A nanobody against an NADPH-dependent FMN reductase-like protein

The target was the NADPH-dependent FMN reductase-like domain-containing protein from Methanocorpusculum.

Target sequence: MKYAVIYFTRSGTSRKIAEKIAKKLSVEPIEVTDNMDWDGALGYMRAAKHAMKNGAVAIQIHGQIGEADEYVVVSPMWCGKITPAIRKLLDEVPKEKVHLIVSSGGMNLKERDGYMSVLDIMKSKHNEDQLIEEFVGSLSA

Starting nanobody, numbered sequentially like the target: DVQLQESGGGLVQAGGSLRLSCAASGSISSIYFMGWWRQAPGKEREFVARITRSGRTVLADSVKGRFTISIDSAENTLALQMNRLKPEDTAVYYCFAVKSGIYWGQGTQVTVSS

Predicted complex (target, then binder):
């Protein structure tokens, strides 16, 4: 099995998750960035607007995704949804081969259809390392 | 939330066959995929096989061509058909299910004698 690990982050939480998974899968994680300003009150309102309309944004992919059998895509949860950058990334990879991992304070992602799997990692559960180990153990690595 | 019970383990000679079963109960309607791990004494847990709701399968390279994974939806059971067994297949076999979290059972021992 050949895996790709792709993430978007603002605060570093999704980077840490992606790095742990990528290390266990013996691959380099690939960061996706945008050029948007998400900081402050205006940033939160901008994020809420994109969530309401399922908006995407232009992205940069920092690495080569290449040919993979399955993808692990790590996103923070913003306003109950994946981030606009990850929404755009999902135009570039087959969604049905994606294991989506969503980091949040304590909520489940509602829109879960079409993915190979969806795993919620909630800070309030204090079980990130356990979930990562169990999830990677469910893959052919 | 999901309860898993493995069965069908035992002692078999090399070259023989076994069929493991895993009965799933509880909140099973939202399971993304199910599969099998194994763990031999003194070794780390090893992925064996998985199957999605659509029937897509993935098998570890060490068991490809010998093991077959399937779901019996009428009985809500996962099965692992193990053929041409080798002594290195000796392990405790665990059924797992991936949903909002990862669940697994107590395991069933498989022992392959030479």
């Amino acid at each position: 099995m050949k895996y790709a690990v792709i993430y978007f982050t603002r605060s570093g939480t999704s980077r840490k998750i992606a790095e742990k998974i990528a290390k266990k899968l013996s691959v380099e994680p690939i960061e996706v960035t945008d050029n948007m300003d998400w900081d402050g009150a205006l940033g939160y309102m901008r994020a809420a607007k994109h969530a309401m309309k399922n908006g995407a944004v232009a992205i940069q992919i920092h690495g080569q995704i290449g040919e993979a059998d399955e993808y692990v895509v790590v996103s923070p949860m913003w306003c109950g949804k994946i981030t606009p950058a990850i929404r755009k990334l999902l135009d570039e990879v087959p969604k049905e081969k994606v294991h989506l991992i969503v980091s949040s304070g304590g909520m489940n992602l509602k829109e879960r259809d079409g993915y190979m799997s969806v795993l919620d990692i909630m800070k309030s559960k204090h079980n990130e390392d356990q979930l990562i180990e169990e999830f990677v153990g469910s893959l052919s690595a | 939330d999901v309860q898993l019970q493995e069965s069908g383990g035992g002692l078999v000679q090399a070259g023989g066959s076994l069929r493991l079963s895993c009965a799933a109960s509880g909140s099973i309607s939202s399971i993304y995929f199910m599969g099998w791990w194994r763990q031999a004494p003194g070794k780390e847990r090893e992925f064996v096989a998985r199957i999605t709701r659509s029937g897509r399968t993935v098998l570890a390279d060490s068991v490809k061509g010998r093991f077959t994974i399937s779901i019996d939806s009428a009985e809500n059971t996962l099965a692992l058909q193990m053929n041409r067994l080798k002594p290195e297949d000796t392990a405790v076999y665990y059924c797992f299910a991936v949903k909002s979290g990862i669940y697994w059972g107590q395991g069933t021992q498989v022992t392959v004698s030479s």

All structures and binding effects described here were computed rather than measured.

1. In silico, S100P lowered affinity for the target sharply. The binder's S100, in CDR3, had made only slight contact with the target's R112, L119 and D120, and proline kept only the brush with R112. So small a loss hardly explained the result. Proline stiffens the backbone and has no amide hydrogen to donate, which may have suited a position beside a target strand poorly. The starting design was kept.

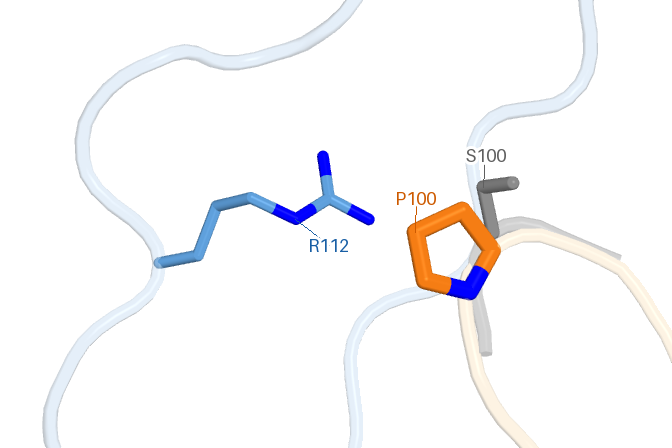
S100P near the target's R112, with the old side chain in gray, the new one in orange and target residues in blue. In every panel, a dashed line is a polar contact in that particular model; the text follows the consensus of the predictions, so the two can differ.

2. Engineered into the starting design, Y32I greatly loosened predicted binding. The tyrosine, in CDR1, had hydrogen-bonded to the target's R112 and lain against its M116, S117 and V118. The mutant could not be placed on the target with confidence. Isoleucine offers no polar group and branches close to the backbone, and either trait may have been unwelcome at this partly polar site. The edit was dropped.

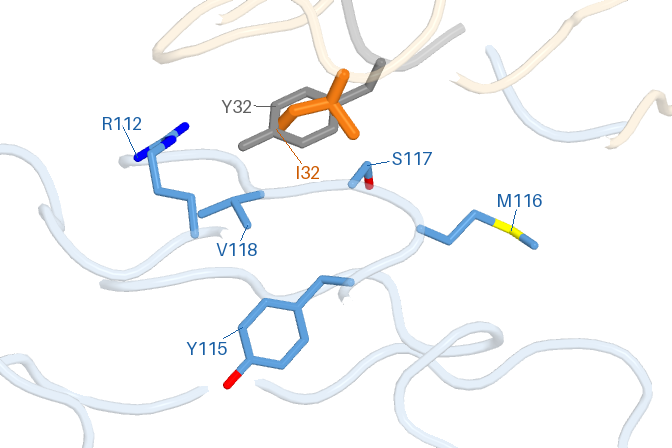
Y32I beside target residues R112, M116, S117 and V118.

3. Due to F33N+R56Q, the modelled interaction was severely undermined. The binder's F33, in CDR1, had covered the target's H99, S117 and S138, while R56, in CDR2, had formed a salt bridge with the target's E70 and rested on its M116. No reliable binding geometry emerged. The pair exchanged a broad nonpolar ring and a positive charge for neutral amides, but the cost could not be divided between them. Neither was kept.

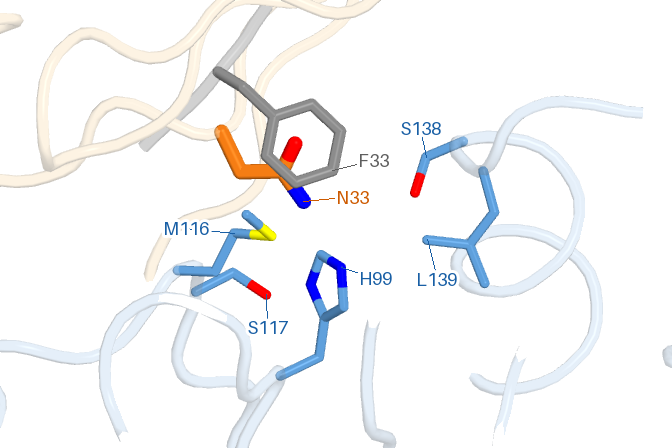
F33N with the target's H99, S117 and S138.

4. In silico, R50K reduced affinity steeply. The binder's R50, in CDR2, had joined separate parts of the target through a salt bridge with E70 and hydrogen bonds to Y3 and the backbone of S138. With lysine, the position of the nanobody became uncertain. Because the charge was conserved, the likely loss was arginine's flat guanidinium group, which can engage several partners at once. Arginine stayed.

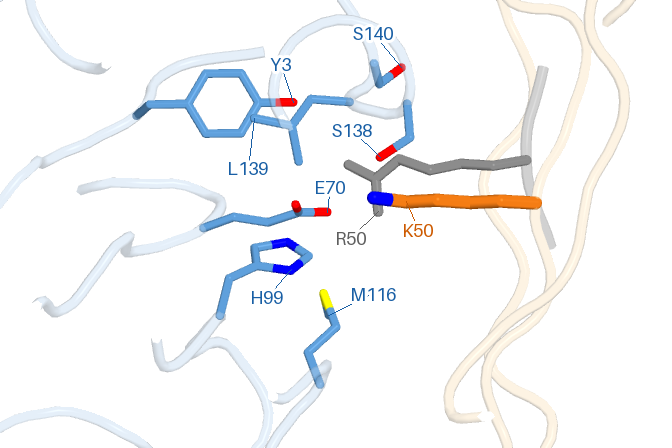
R50K among target residues Y3, E70, S138 and L139.

5. Introduced together, F33Y+I102E markedly loosened predicted binding and left no dependable model of the complex. The first edit added a hydroxyl to the ring facing the target's H99, S117 and S138. The second placed a carboxylate in CDR3, where isoleucine had nestled against the target's L119, E134 and F135. An acid among nonpolar side chains and next to another acid was a plausible liability, although neither edit was tested alone. Both were discarded.

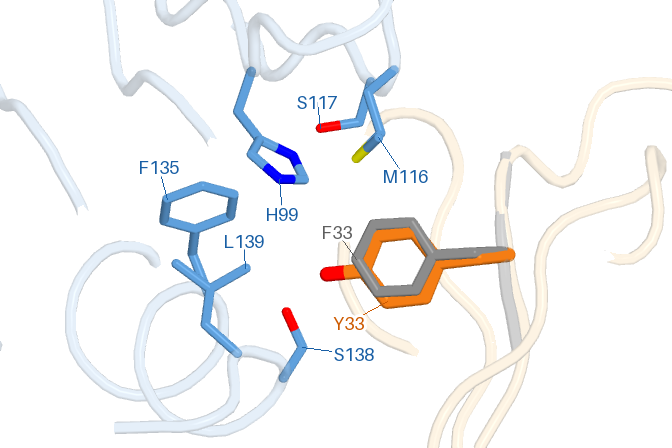
F33Y near the target's H99, S117 and S138, with the mutant laid onto the earlier design's pose.

6. Due to R56Y, the predicted interaction was reinforced. The binder's arginine had paired with the target's E70 and leaned on its M116. Tyrosine kept both partners, replacing the salt bridge with a hydrogen bond. A positive charge was evidently dispensable here, and the rigid ring may have made a better surface for methionine while its hydroxyl satisfied the carboxylate. This mutant became the best design so far.

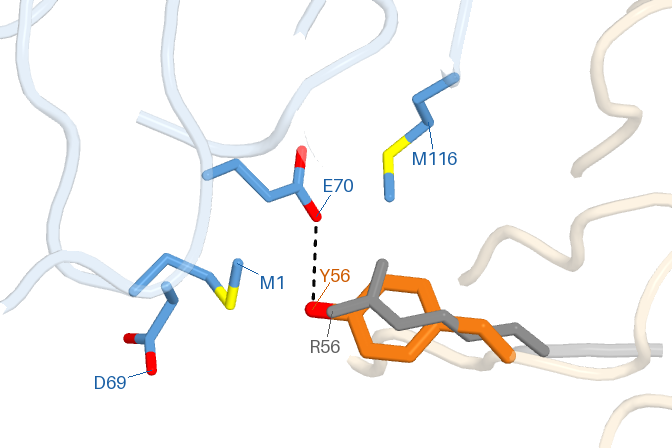
R56Y with target residues E70 and M116.

7. In silico, Y32D+V58S lowered affinity substantially. The binder's D32 formed a salt bridge with the target's R112 but also came near the like charge of its D120. In CDR2, S58 gave up valine's contact with the target's M1 and hydrogen-bonded to the backbone of its S138. The nanobody shifted: its R50 and T52 gained hydrogen bonds, while F33 left the target's H99 and S138, and F47 left the target's L139. The new polar contacts apparently failed to repay the lost packing and the repulsion. Neither edit could be singled out, and neither was retained.

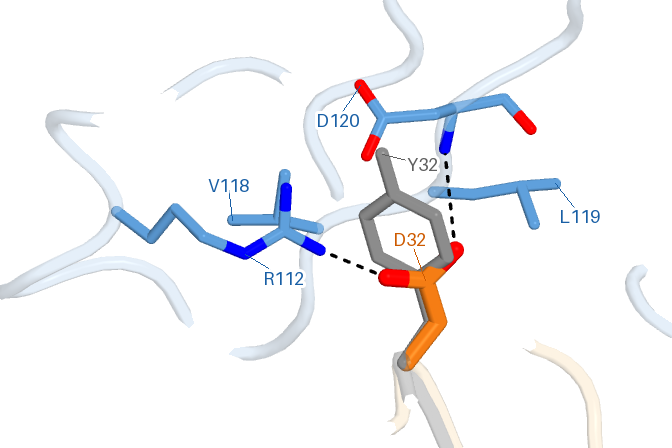
Y32D near the target's R112 and D120, with the old binder laid onto the new pose.

8. Engineered into the best design so far, F33M+G101T tightened predicted binding. Methionine kept phenylalanine's contacts with the target's H99 and S117 but not with S138. In CDR3, threonine grazed the target's L119 and L131, where glycine had made no lasting contact. The binder's S100 gained a hydrogen bond to the target's N108, and its Y32 traded a hydrogen bond to the target's R112 for one to D113, also leaving M116 and S117. A flexible side chain at 33 and a less flexible backbone at 101 may have let the loops settle better, but their contributions were not separated. Both edits were carried forward.

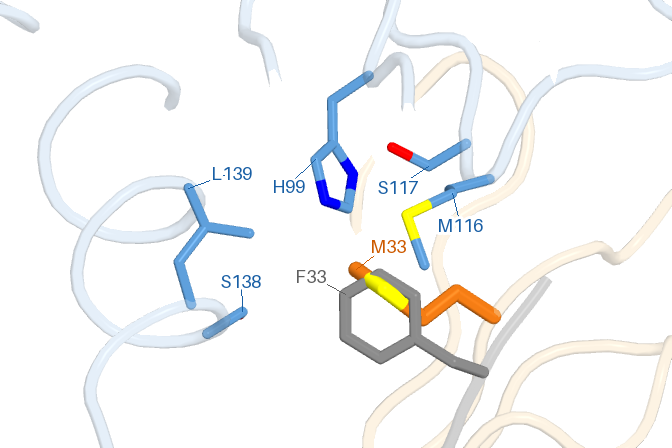
F33M beside target residues H99, S117 and S138.

9. Due to T52W, the computed interaction was badly undermined. The binder's T52, in CDR2, had sat against the target's M116, and the tryptophan mutant found no convincing placement. Aromatic rings often pair well with methionine, but the indole was probably too large for a spot where the binder's Y56 already shared that residue. Threonine was kept.

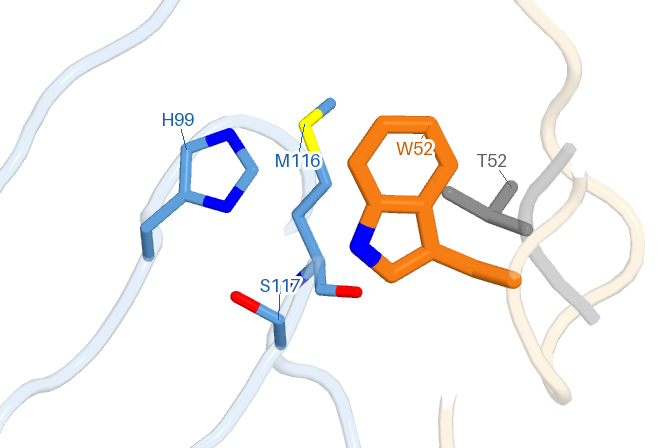
T52W with the target's H99, M116 and S117.

10. In silico, I102M left affinity about the same. The binder's isoleucine had contacted the target's L119, E134 and F135. Methionine kept E134 and F135 and exchanged L119, on the strand, for L131, on the helix. The patch seemed to accept either medium-sized nonpolar side chain, with one leucine contact standing in for the other. The edit was not adopted.

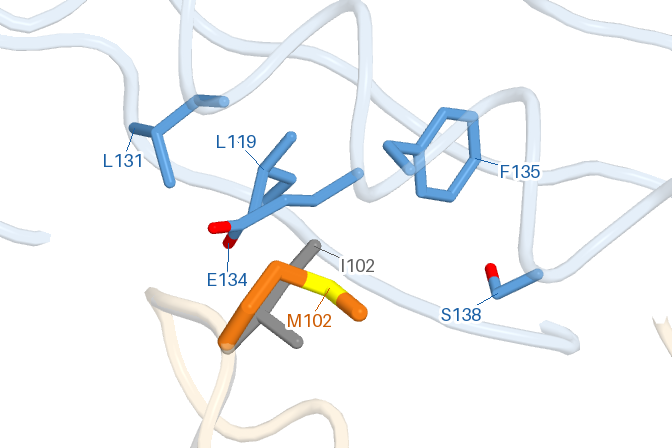
I102M among target residues L119, L131, E134 and F135.

11. Built into the best design so far, Y32R+R50K drastically loosened predicted binding. The binder's Y32 had lain against the target's R112 and D113, hydrogen-bonding to the latter. Its R50 had engaged the target's Y3 and E70 and the backbone of S138 and L139. The mutant's placement was unreliable. Arginine at 32 might have been repelled by the target's R112, but R50K alone had been very damaging in an earlier design and could have accounted for the result. Both edits were rejected.

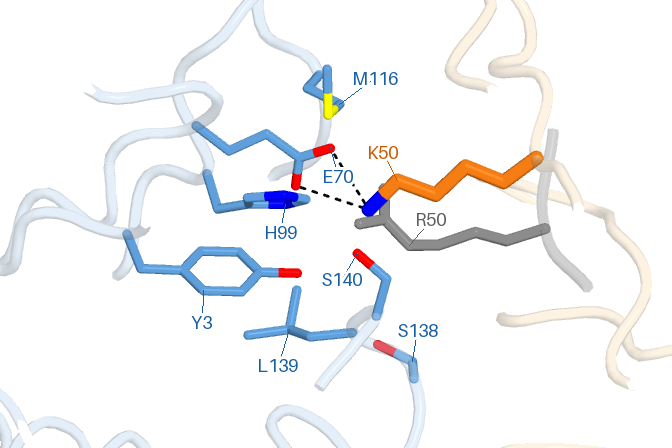
R50K with the target's Y3, E70, S138 and L139.

12. Due to Y56Q+I102F, the modelled interaction was undermined. Glutamine lost tyrosine's hydrogen bond to the target's E70 and only skimmed its M116. Phenylalanine kept isoleucine's contacts with the target's L119, E134 and F135 and added S138. Meanwhile the binder's Y32 returned from the target's D113 to R112, S117 and V118, and its M33 lost the target's S117. The weakened contacts at 56 offered the simplest explanation, though a cost from the bulkier residue at 102 could not be excluded. The best design so far was unchanged.

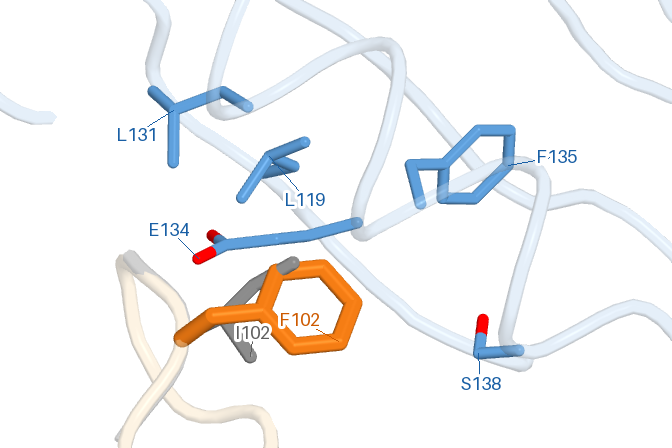
I102F against target residues L119, E134, F135 and S138.

13. In silico, Y32D raised affinity for the target. Tyrosine had been occupied with the target's R112 and D113. Aspartate instead lay against the target's S117 and hydrogen-bonded to the backbone of V118, while the binder's I102 gained contact with the target's L131. A short polar residue may have let CDR1 sit closer to the strand. The same edit had fared poorly in mutant 7, but there it came with V58S, lacked M33 and T101, and adopted a shifted pose near the target's D120. This mutant became the best design so far.

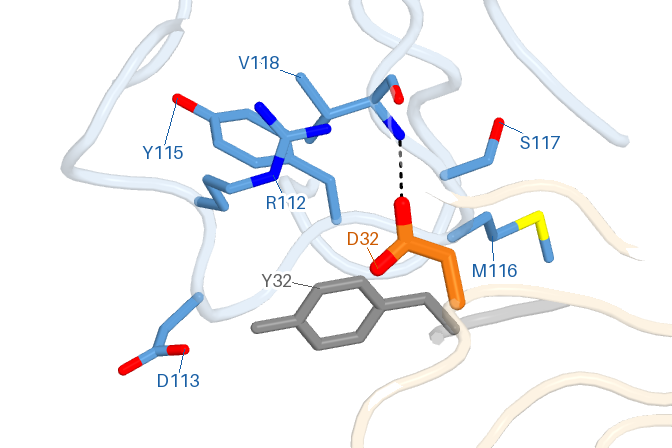
Y32D with the target's R112, D113, S117 and V118.

14. Engineered into that design, F96Y+K99P strongly loosened predicted binding. Both positions lay in CDR3. Tyrosine preserved phenylalanine's contact with the target's S138 and added a hydrogen bond to its backbone, while proline, like lysine, only brushed the target's R112 and V118. The binder's I102 lost the target's L131. These modest changes did not explain so large a decline. Proline may have distorted the loop, or the hydroxyl may have been costly to bury. Neither edit was kept.

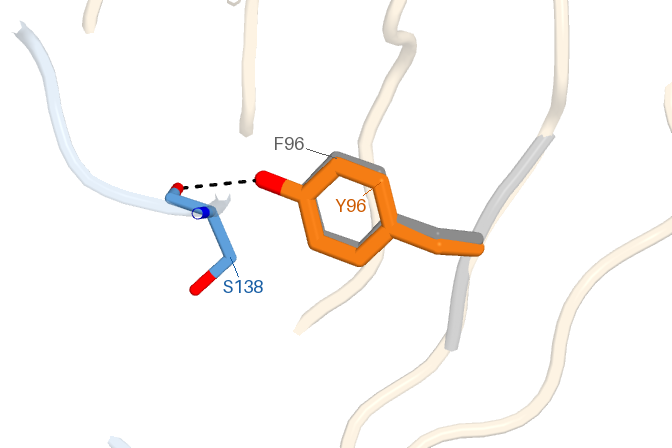
F96Y beside the target's S138.

15. Due to R50E, the predicted interaction was deeply undermined. The binder's arginine had formed a salt bridge with the target's E70 and had lain along its L139, hydrogen-bonding to that residue's backbone. No trustworthy complex was obtained with glutamate. Reversing the charge presumably turned attraction to E70 into repulsion, and it also removed the hydrogen-bond donors. Arginine was retained.

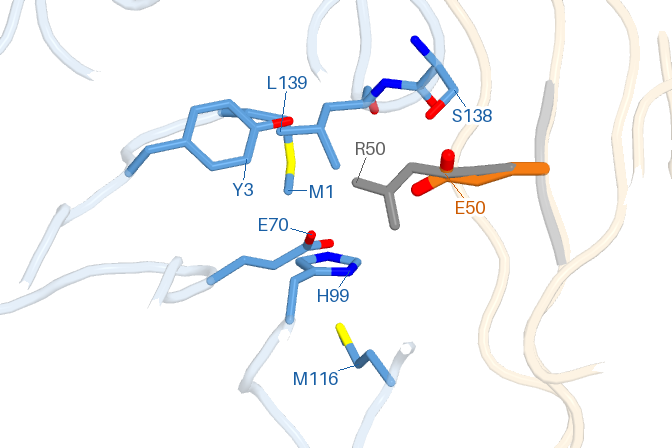
R50E near target residues Y3, E70 and L139, with the mutant laid onto the earlier design's pose.

16. In silico, T52L made little difference to affinity. Leucine rested against the target's M116, as threonine had. However, the binder's R50 lost its hydrogen bond to the backbone of the target's L139, and its Y56 lost the one to the target's E70. Any benefit from extra nonpolar surface may have been offset by this disturbance of the neighbours. The edit was not carried forward.

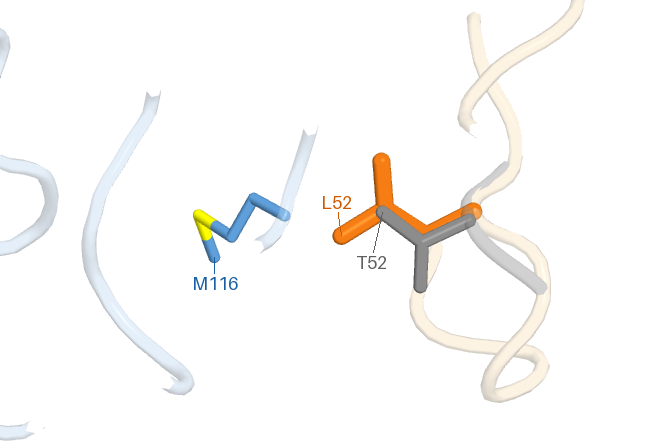
T52L against the target's M116.

17. Added to the best design so far, R50K+I102W loosened predicted binding by a wide margin. Lysine lost the salt bridge with the target's E70 and made only fleeting contact with its S138 and L139. Tryptophan retained the target's E134 but gave up L119, L131 and F135. The binder's D32 left the target's S117 and V118 for a salt bridge with R112, and its F96 lost the target's S138. Lysine again seemed unable to replace arginine, and the indole may have been too bulky, though its share was unknown. Both edits were dropped.

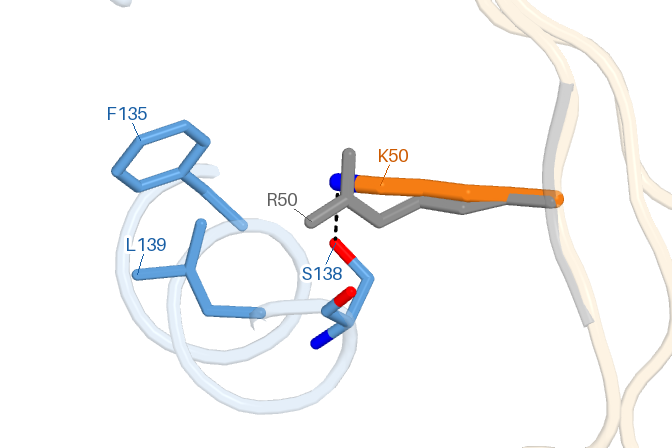
R50K with target residues F135, S138 and L139, the old binder laid onto the new pose.

The best design overall was mutant 13, carrying Y32D+F33M+R56Y+G101T. It was predicted to bind far better than the starting nanobody, and its interface was modelled with confidence.

Final sequence: DVQLQESGGGLVQAGGSLRLSCAASGSISSIDMMGWWRQAPGKEREFVARITRSGYTVLADSVKGRFTISIDSAENTLALQMNRLKPEDTAVYYCFAVKSTIYWGQGTQVTVSS

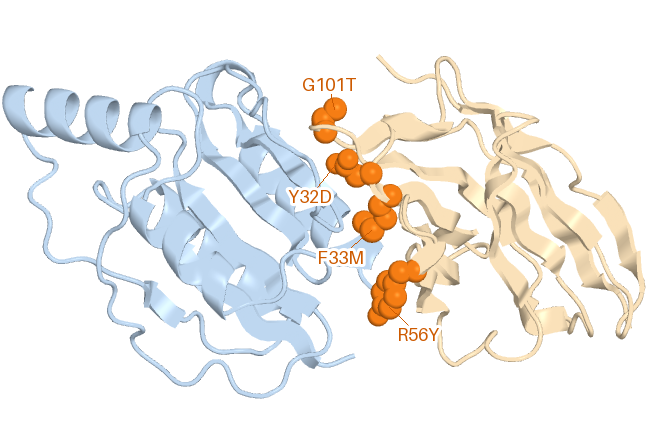
The final complex, with the target in pale blue, the binder in pale orange and side chains that differ from the start as orange spheres.

Against this target, the predictions favored arginine at binder position 50, bridging the target's E70 and the backbone near L139. They favored tyrosine at 56, reaching the target's E70 and M116, and a modest side chain such as threonine or leucine at 52. Position 102 suited isoleucine or methionine, facing the target's nonpolar patch of L119, L131 and F135.

Along the target's strand, the preferred binder had aspartate at 32, against S117 and V118, and methionine at 33, against H99, the latter adopted only together with threonine at 101. The binder's S100 hydrogen-bonded to the target's N108 and D120 and paired backbone to backbone with V118 and D120, a role that proline could not fully play. The binder's W37, F47, F96 and W104 supplied aromatic cover for the target's helix and adjoining loop from E134 to S140, and its V58 met the target's M1.

The predictions argued against lysine or glutamate at binder position 50, isoleucine at 32, tryptophan at 52 and proline at 100. On the weaker evidence of paired edits, they also discouraged glutamine at 56, proline at 99, and an acid or a large ring at 102. New hydrogen bonds or salt bridges did not ensure better predicted binding when existing packing was lost.